The target was a bacterial TfoX/Sxy family protein.

Target sequence: MTYDERLAGRVRDLLGDQVEAEKRMFGGLAFMVAGRMACCVSGQGLLVKVGRAGFPELVELAHVEPMTMRDTVSDSWVRVGIDALQDERALRLWVDRGLAANPPKPGS

Starting nanobody, numbered sequentially along the chain: QVQLVESGGGLVQPGGSLRLSCAASGFTFSDSSFNWYRQVPGQGLEWVTSIFVEGVTIYADSVKGRFTVSRDNPKSTVSLQMNSLKPEDTGVYYCMAITYSRRLTYHWGQGTQVTVSS

Predicted complex (target, then binder):
Amino acid sequence: MTYDERLAGRVRDLLGDQVEAEKRMFGGLAFMVAGRMACCVSGQGLLVKVGRAGFPELVELAHVEPMTMRDTVSDSWVRVGIDALQDERALRLWVDRGLAANPPKPGS
Amino acid sequence: QVQLVESGGGLVQPGGSLRLSCAASGFTFSDSSFNWYRQVPGQGLEWVTSIFVEGVTIYADSVKGRFTVSRDNPKSTVSLQMNSLKPEDTGVYYCMAITYSRRLTYHWGQGTQVTVSS
């Protein structure tokens, strides 16, 4: 079980006190926000739920591939390779997309 | 203080059009992504569309081809053009921003009612 601890620290800083829990999942460290996994730092990359609507365009980006779990290729989750996350603005955009996929309800 | 104020809702006949607006203040608009959600009576919150910082847009299948989201960074405004409206589009439409200053944070507007009915 491994994940990039510096990447995890960068994600933690972006999410701040909104993180309800950090859980070991998918061979990495999942950040729970608004009752759901916002993203997961796994190996040398980041797992992000982008939803079925965003998936076709976002999966085409460099260093991005569908998340694969066992023999199933996801149509709503991507793995973003760490080479695409070196710049803080790039990491911010991907974490933003993860937050947008599972927002808290209004008025909470 | 962060504020998001939706406007432009109302009563419209099926096949009609409405343009919703979300006026934003209290944060750096150009560093934020914006999303439209709707609360349908008797159902949960439904995602409608997103417009990200770099301008990429995505749409729920139920609204593709009928709805267009746009942002005007100089005016700090997000718009949702809704054409060919159907009764099933009825609901309270919320603007949600994911803002950035030192961290990413959710912010919601108060919502605007859209009613599509004969």

All structures and mutational effects described here were computed rather than measured.

In the first round, binder Asn35 was mutated to Tyr and Tyr106 to Ser. With these in place, predicted binding fell. In CDR1, Tyr35 gained a hydrogen bond to target Asp96 as Ser33 lost its own. In CDR3, Ser106 gave up the tyrosine's hydrogen bond to the target Leu99 backbone and its packing against Leu99, Pro103 and Pro104, probably leaving that nonpolar surface poorly covered.

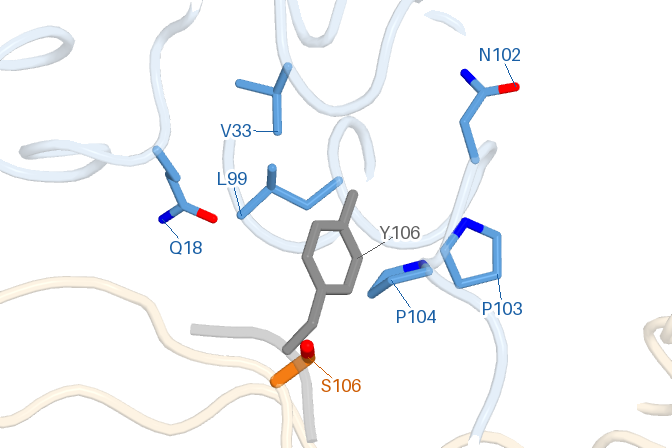
Tyr106 to Ser, with the old side chain gray, the new one orange, and target residues including Leu99, Pro103 and Pro104 blue. The close-ups each come from a single predicted structure, whose polar contacts are dashed; the text follows the consensus of the predictions, so the two can differ.

Mutating Arg103 and Leu104 of CDR3 to Trp seemed to leave predicted affinity lower. Trp103 touched target Asp17 but could not replace the arginine's salt bridge to it. Trp104 reached target Leu15 and Val33 but lost the leucine's contacts with Arg92 and Val95. The added bulk apparently did not repay these losses.

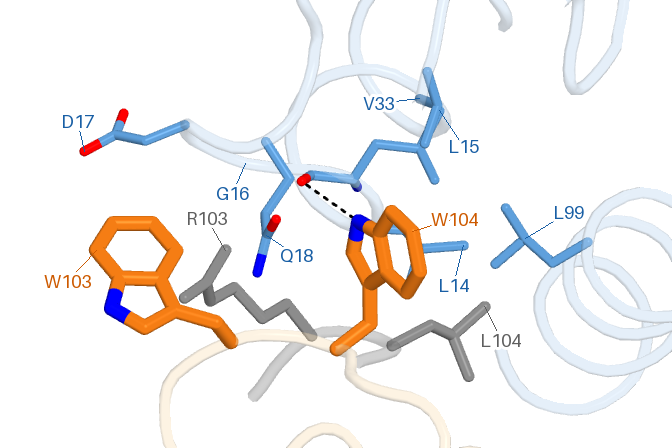
Arg103 to Trp and Leu104 to Trp near target Leu15, Asp17 and Val33.

What Ser33 to Trp and Ile58 to Gln did in the third round was reduce modelled binding. Trp33 traded a hydrogen bond to target Asp96 for packing, while Gln58 in CDR2 gained one to target Arg97. The pose shifted, perhaps to accommodate the large ring.

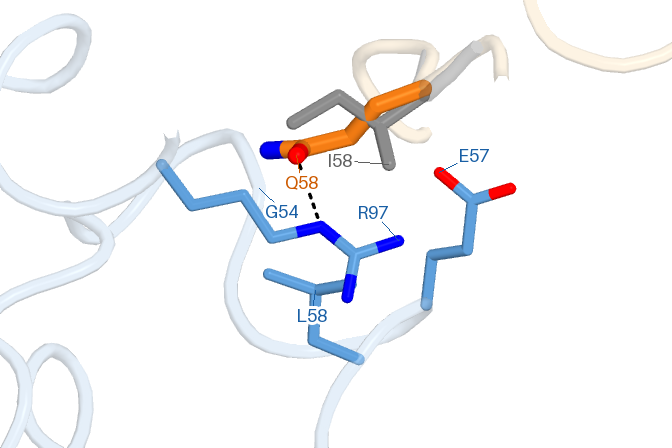
Ile58 to Gln near target Leu58 and Arg97, with the old binder superposed on the new pose.

Benchmarked against the starting design, a variant combining Phe52 to Asp, Thr57 to Asp, Arg103 to Tyr and Tyr106 to Asn ranked far lower for predicted binding. Asp52 gained a salt bridge to target Arg97, but Tyr103 lost the one to target Asp17. Asn106 only grazed target Leu99 and Pro104, again suggesting that this site needed a large side chain.

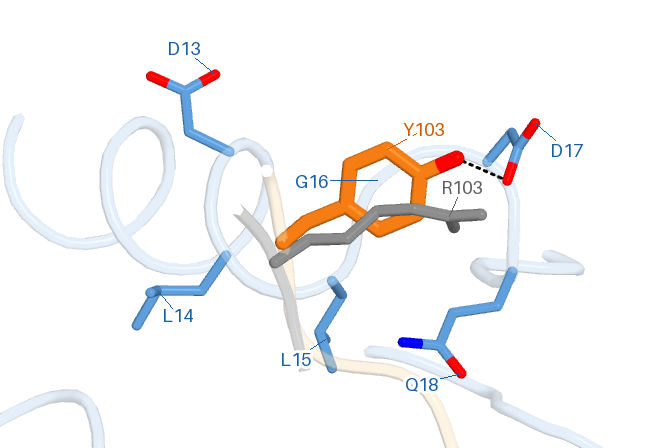
Arg103 to Tyr near target Leu14, Leu15 and Asp17.

Computational scoring placed Tyr100 to Phe with Leu104 to Val below the best design so far. In a shifted pose, Phe100 added contacts with target Asp96 and Leu99. The shorter Val104, however, no longer reached target Arg92, Val95 or Leu99 and lost a backbone hydrogen bond to Leu14, which may have loosened CDR3.

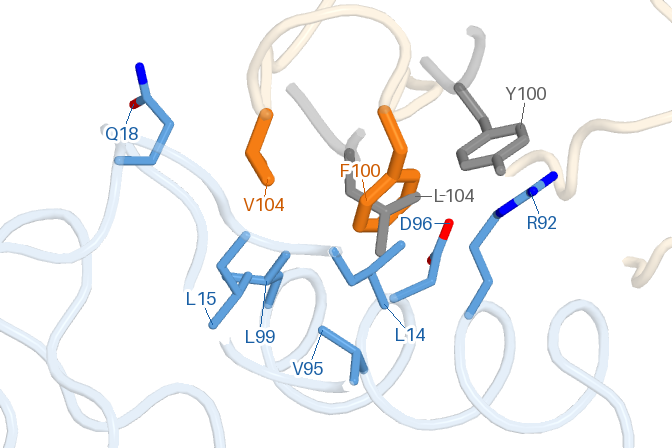
Tyr100 to Phe and Leu104 to Val near target Leu14, Val95 and Leu99.

With Tyr100 to Glu and Tyr106 to Trp in place, predicted binding fell sharply. No reliable pose emerged, so contacts could not explain the result. One possibility was that glutamate suited neither the nonpolar target Leu14 nor the nearby acidic Asp96.

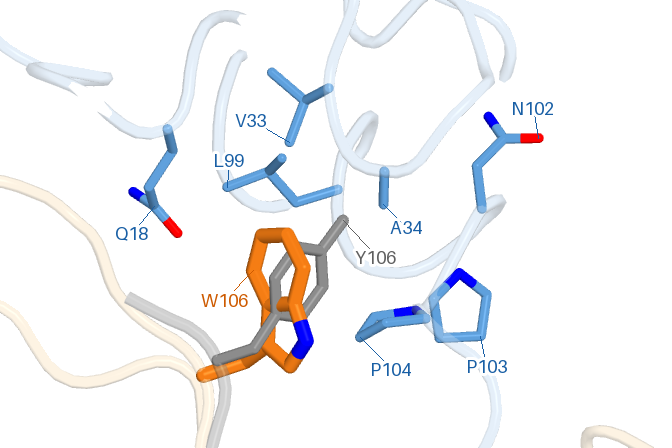
Tyr106 to Trp near target Leu99, Pro103 and Pro104.

In the seventh round, Ser33 to Asp with Leu104 to Pro appeared to leave computed affinity far lower. The binder could not be placed with confidence. Aspartate might have repelled target Asp96, the serine's former partner, while proline, lacking an amide hydrogen, might have disrupted the loop's backbone bonding to the target.

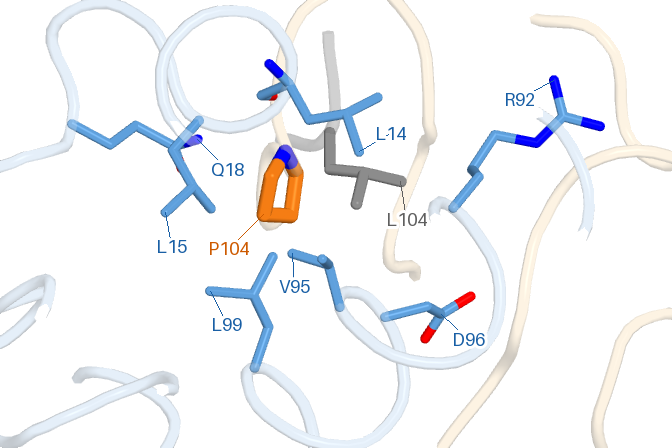
Leu104 to Pro, superposed on the earlier pose, near target Leu14 and Gln18.

The joint effect of Ser33 to Ile, Val56 to Leu, Ile98 to Met and Tyr100 to Asp was to reduce predicted binding greatly. The pose was again uncertain. Isoleucine could not have kept the serine's hydrogen bond to target Asp96, and an acid had once more replaced the ring at binder position 100, but neither cause was isolated.

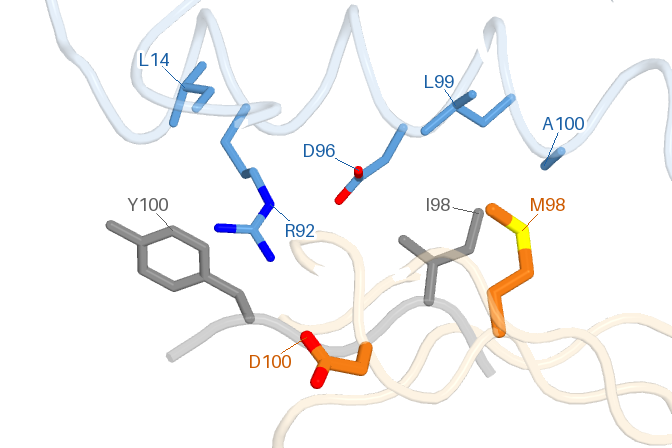
Ile98 to Met and Tyr100 to Asp near target Arg92, Asp96 and Leu99.

Compared with the starting design, still the best so far, Ser33 to Pro with Tyr106 to Phe ranked lower for predicted binding. Phe106 kept the ring's packing but had no hydroxyl to bond to the target Leu99 backbone, and Pro33 touched target Asp96 without bonding to it. Losing both hydrogen bonds may have contributed, as may a shift in pose.

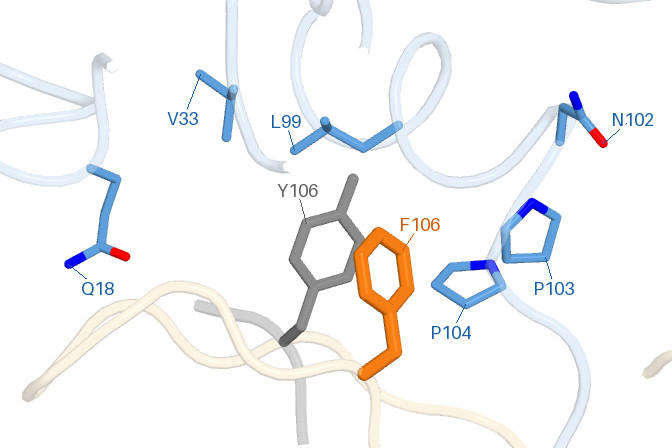
Tyr106 to Phe near target Leu99, Pro103 and Pro104.

In the tenth round, the predictions placed Glu54 to Tyr with Tyr100 to Trp above the best design so far. The pose shifted, and Tyr54 exchanged a salt bridge to target Arg97 for packing against Arg89 and Leu93. Trp100 kept contact with target Leu14 and Arg92, added Leu15, Val95 and Leu99, and hydrogen-bonded to Asp96. An indole, broad and carrying a donor, plausibly suited this nonpolar patch with its acidic edge. Both mutations were carried forward.

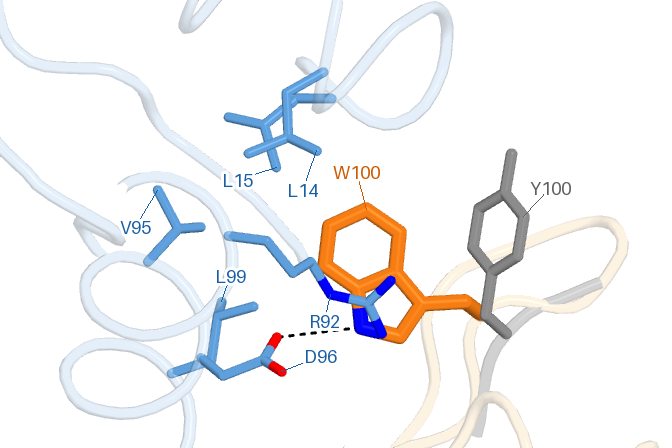
Tyr100 to Trp near target Leu15, Val95 and Asp96, with the old binder superposed on the new pose.

With Tyr54 to Ile and Ile58 to Arg added, modelled binding fell steeply. Ile54 retained target Arg89 but lost Leu93. Arg58 brought a positive charge close to target Arg97, a likely source of repulsion.

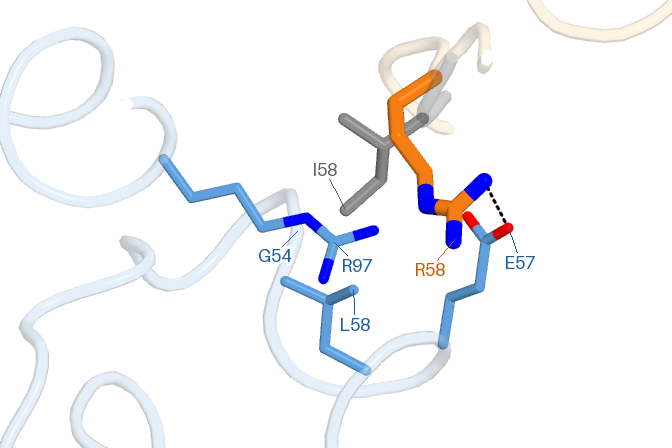
Ile58 to Arg near target Glu57, Leu58 and Arg97.

Ile58 to Asp with Ser101 to Gly seemed to leave predicted affinity higher. Asp58 replaced packing against target Glu57 and Leu58 with a salt bridge to Arg97, whereas Gly101 lost a backbone hydrogen bond to target Gln18 in this model. Charge pairing was the likelier explanation, although the two mutations were not tested separately. Both were kept.

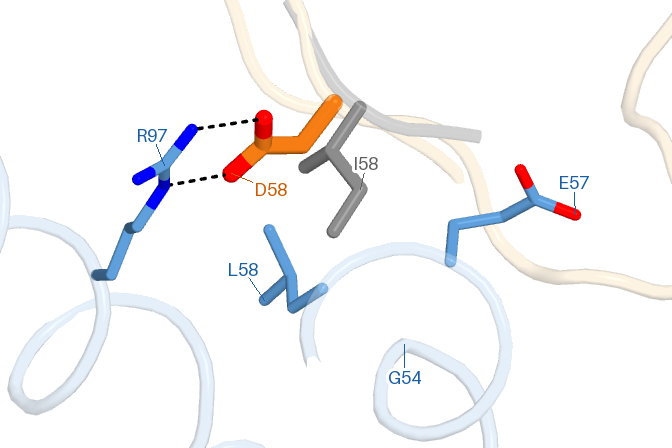
Ile58 to Asp near target Glu57, Leu58 and Arg97.

What Ser33 to Asp, Phe52 to Asn, Tyr59 to Phe and Ile98 to Thr did together was greatly reduce expected binding. No dependable pose was obtained. Phe52 had covered target Leu93, Asp96 and Arg97, and Ile98 had rested on target Leu99, so smaller polar replacements may have weakened the hold on that helix.

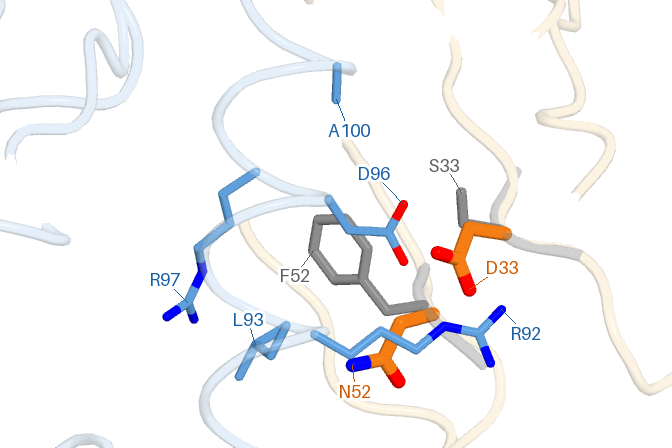
Phe52 to Asn and Ser33 to Asp, superposed on the earlier pose, near target Leu93, Asp96 and Arg97.

Against the best design so far, the combination of Asp31 to Glu, Ser50 to Gly, Tyr54 to Arg and Tyr59 to His ranked far lower for predicted binding. None of the new residues made a stable contact. Asp31 had formed a salt bridge with target Arg92, and Tyr54 had lain against target Arg89, where another arginine would probably be repelled.

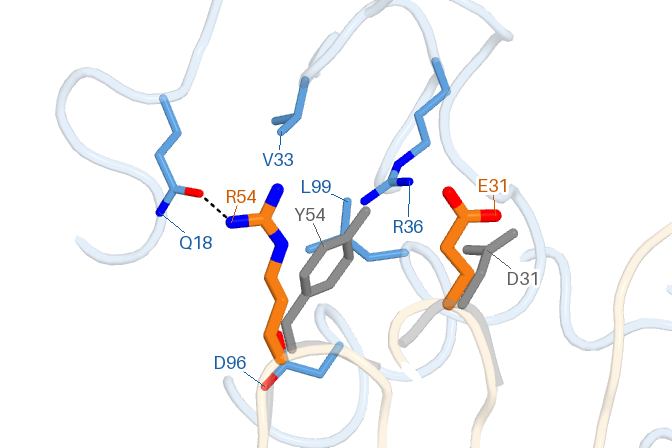
Tyr54 to Arg and Asp31 to Glu, with target Gln18, Arg36 and Asp96 drawn and the old binder superposed on the new pose.

Computational scoring put Ser50 to Pro with Tyr106 to Ser far below the best design so far. Ser106 hydrogen-bonded to target Gln18 but gave up packing against Ala34 and Pro104. The pose shifted, and binder Asp31 lost its bonds to target Arg92. Proline may also have distorted the start of CDR2.

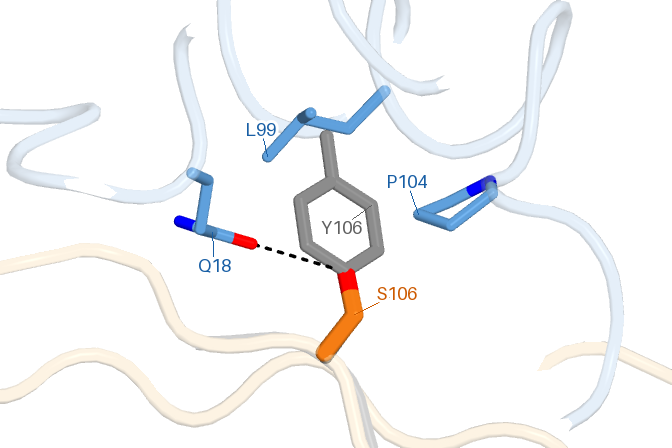
Tyr106 to Ser near target Gln18, Leu99 and Pro104, with the old binder superposed on the new pose.

With Asp31 to Glu and Ser50 to Ile in place, predicted binding dropped sharply. The pose was too uncertain to show why. Glutamate preserved the charge that had paired with target Arg92 but changed its reach, while Ser50, which had only brushed target Ala100, may have left little room for a branched replacement.

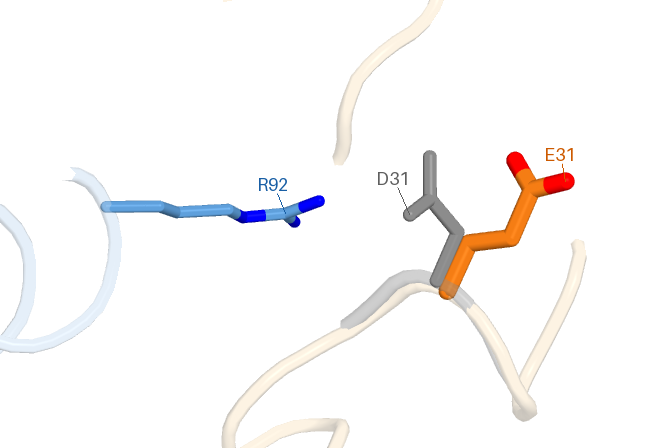
Asp31 to Glu, superposed on the earlier pose, near target Arg92.

The seventeenth round combined Ser33 to Pro, Val53 to Ile, Leu104 to Ile and Tyr106 to Trp, which appeared to leave computed affinity higher. Where Tyr106 had been touching target Ala34 and Pro104, Trp106 also reached Arg36, Leu99 and Pro103 and hydrogen-bonded to the Leu99 backbone. Ile104 added target Val33, Pro33 settled against target Asp96, and Ile53 stayed on target Arg92, although binder Asp31 lost its salt bridge there. The wider CDR3 footprint was a plausible source of the gain, and all four mutations were retained. Pro33 and Trp106 had each appeared in a poorer variant, so a combination's outcome was an unreliable guide to its parts.

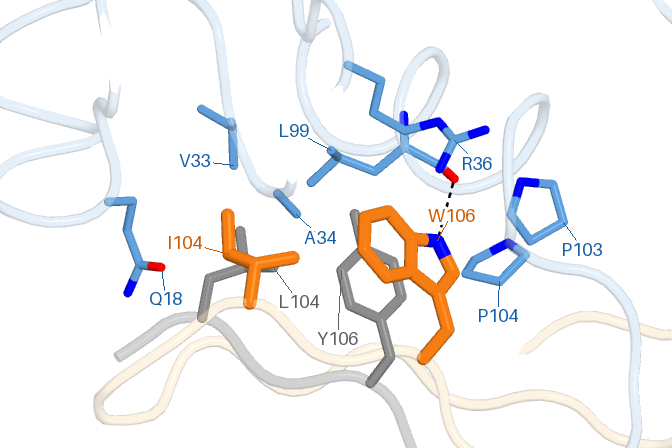
Tyr106 to Trp and Leu104 to Ile near target Val33, Arg36, Leu99 and Pro103.

The effect of Ile53 to Thr, Asp58 to Leu, Trp100 to Tyr and Arg102 to Ser was to reduce predicted binding. Leu58 forfeited the salt bridge to target Arg97, and Ser102 a backbone hydrogen bond to target Gln18. Tyr100 still bonded to target Asp96 but lost Leu14, Leu15 and Val95, consistent with the indole's breadth being useful.

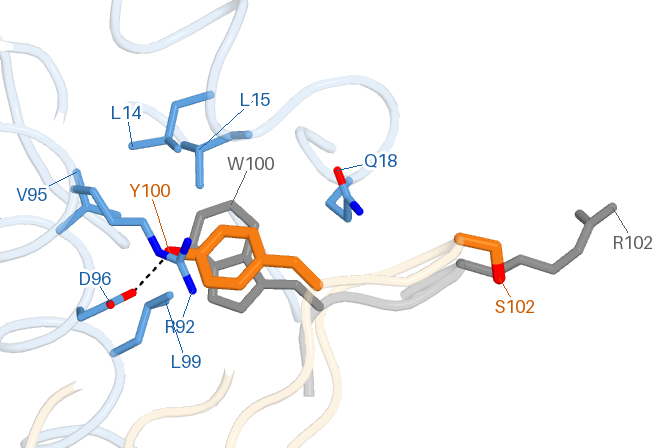
Trp100 to Tyr and Arg102 to Ser near target Leu14, Gln18 and Asp96.

Benchmarked against the best design so far, Met96 to Tyr with Ile104 to Thr ranked far lower for predicted binding. Tyr96 kept target Pro103 and added Pro104, but Thr104 largely lost the isoleucine's packing against target Gln18, Val33 and Leu99. Threonine was probably too small and polar for this site.

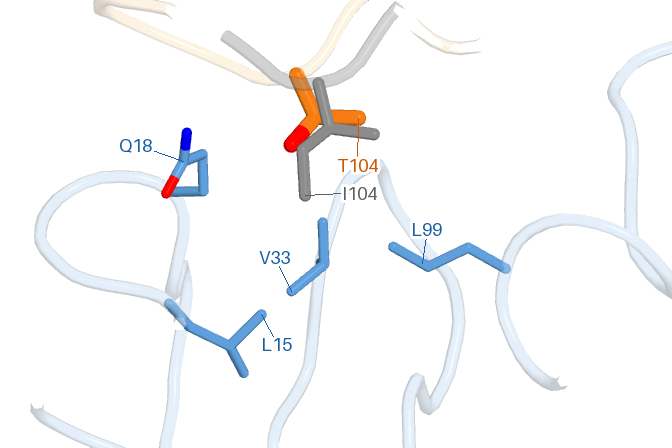
Ile104 to Thr near target Gln18, Val33 and Leu99.

The best design overall came from the seventeenth round. It carried Pro33, Ile53, Tyr54, Asp58, Trp100, Gly101, Ile104 and Trp106, had a confidently modelled interface, and ranked far above the starting nanobody for predicted binding.

Final sequence: QVQLVESGGGLVQPGGSLRLSCAASGFTFSDSPFNWYRQVPGQGLEWVTSIFIYGVTDYADSVKGRFTVSRDNPKSTVSLQMNSLKPEDTGVYYCMAITWGRRITWHWGQGTQVTVSS

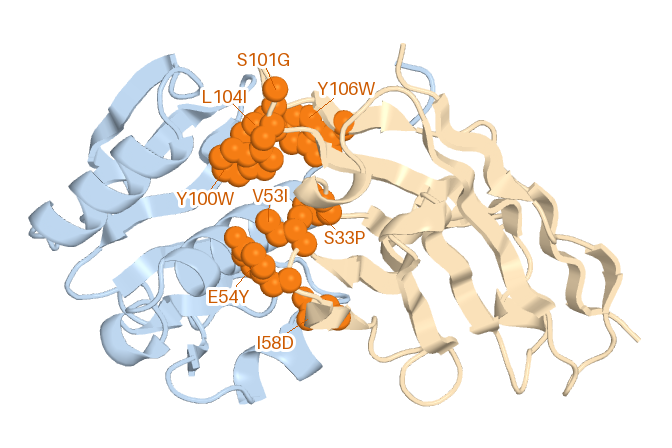
The final complex, with the target pale blue, the binder pale orange and the mutated side chains as orange spheres.

Although no mutation was tested alone, the predictions favored a large, mostly nonpolar CDR3 surface around target Leu99. This meant tryptophan at binder position 100, covering target Leu14, Leu15 and Val95 while bonding to Asp96; isoleucine or leucine at binder position 104; and a large aromatic donor at binder position 106, spanning target Pro103 and Pro104 and bonding to the Leu99 backbone. The loop's backbone also bonded to target Gln18, with framework Tyr37, Trp47 and Trp108 extending the interface. In CDR2, the predictions favored aromatic residues at positions 52 and 54 against the target helix and aspartate at 58 opposite target Arg97. They disfavored variants with acids at binder positions 33 or 100, arginine at 54 or 58, small or polar residues at 104 or 106, or replacements for Asp31 and Ser50.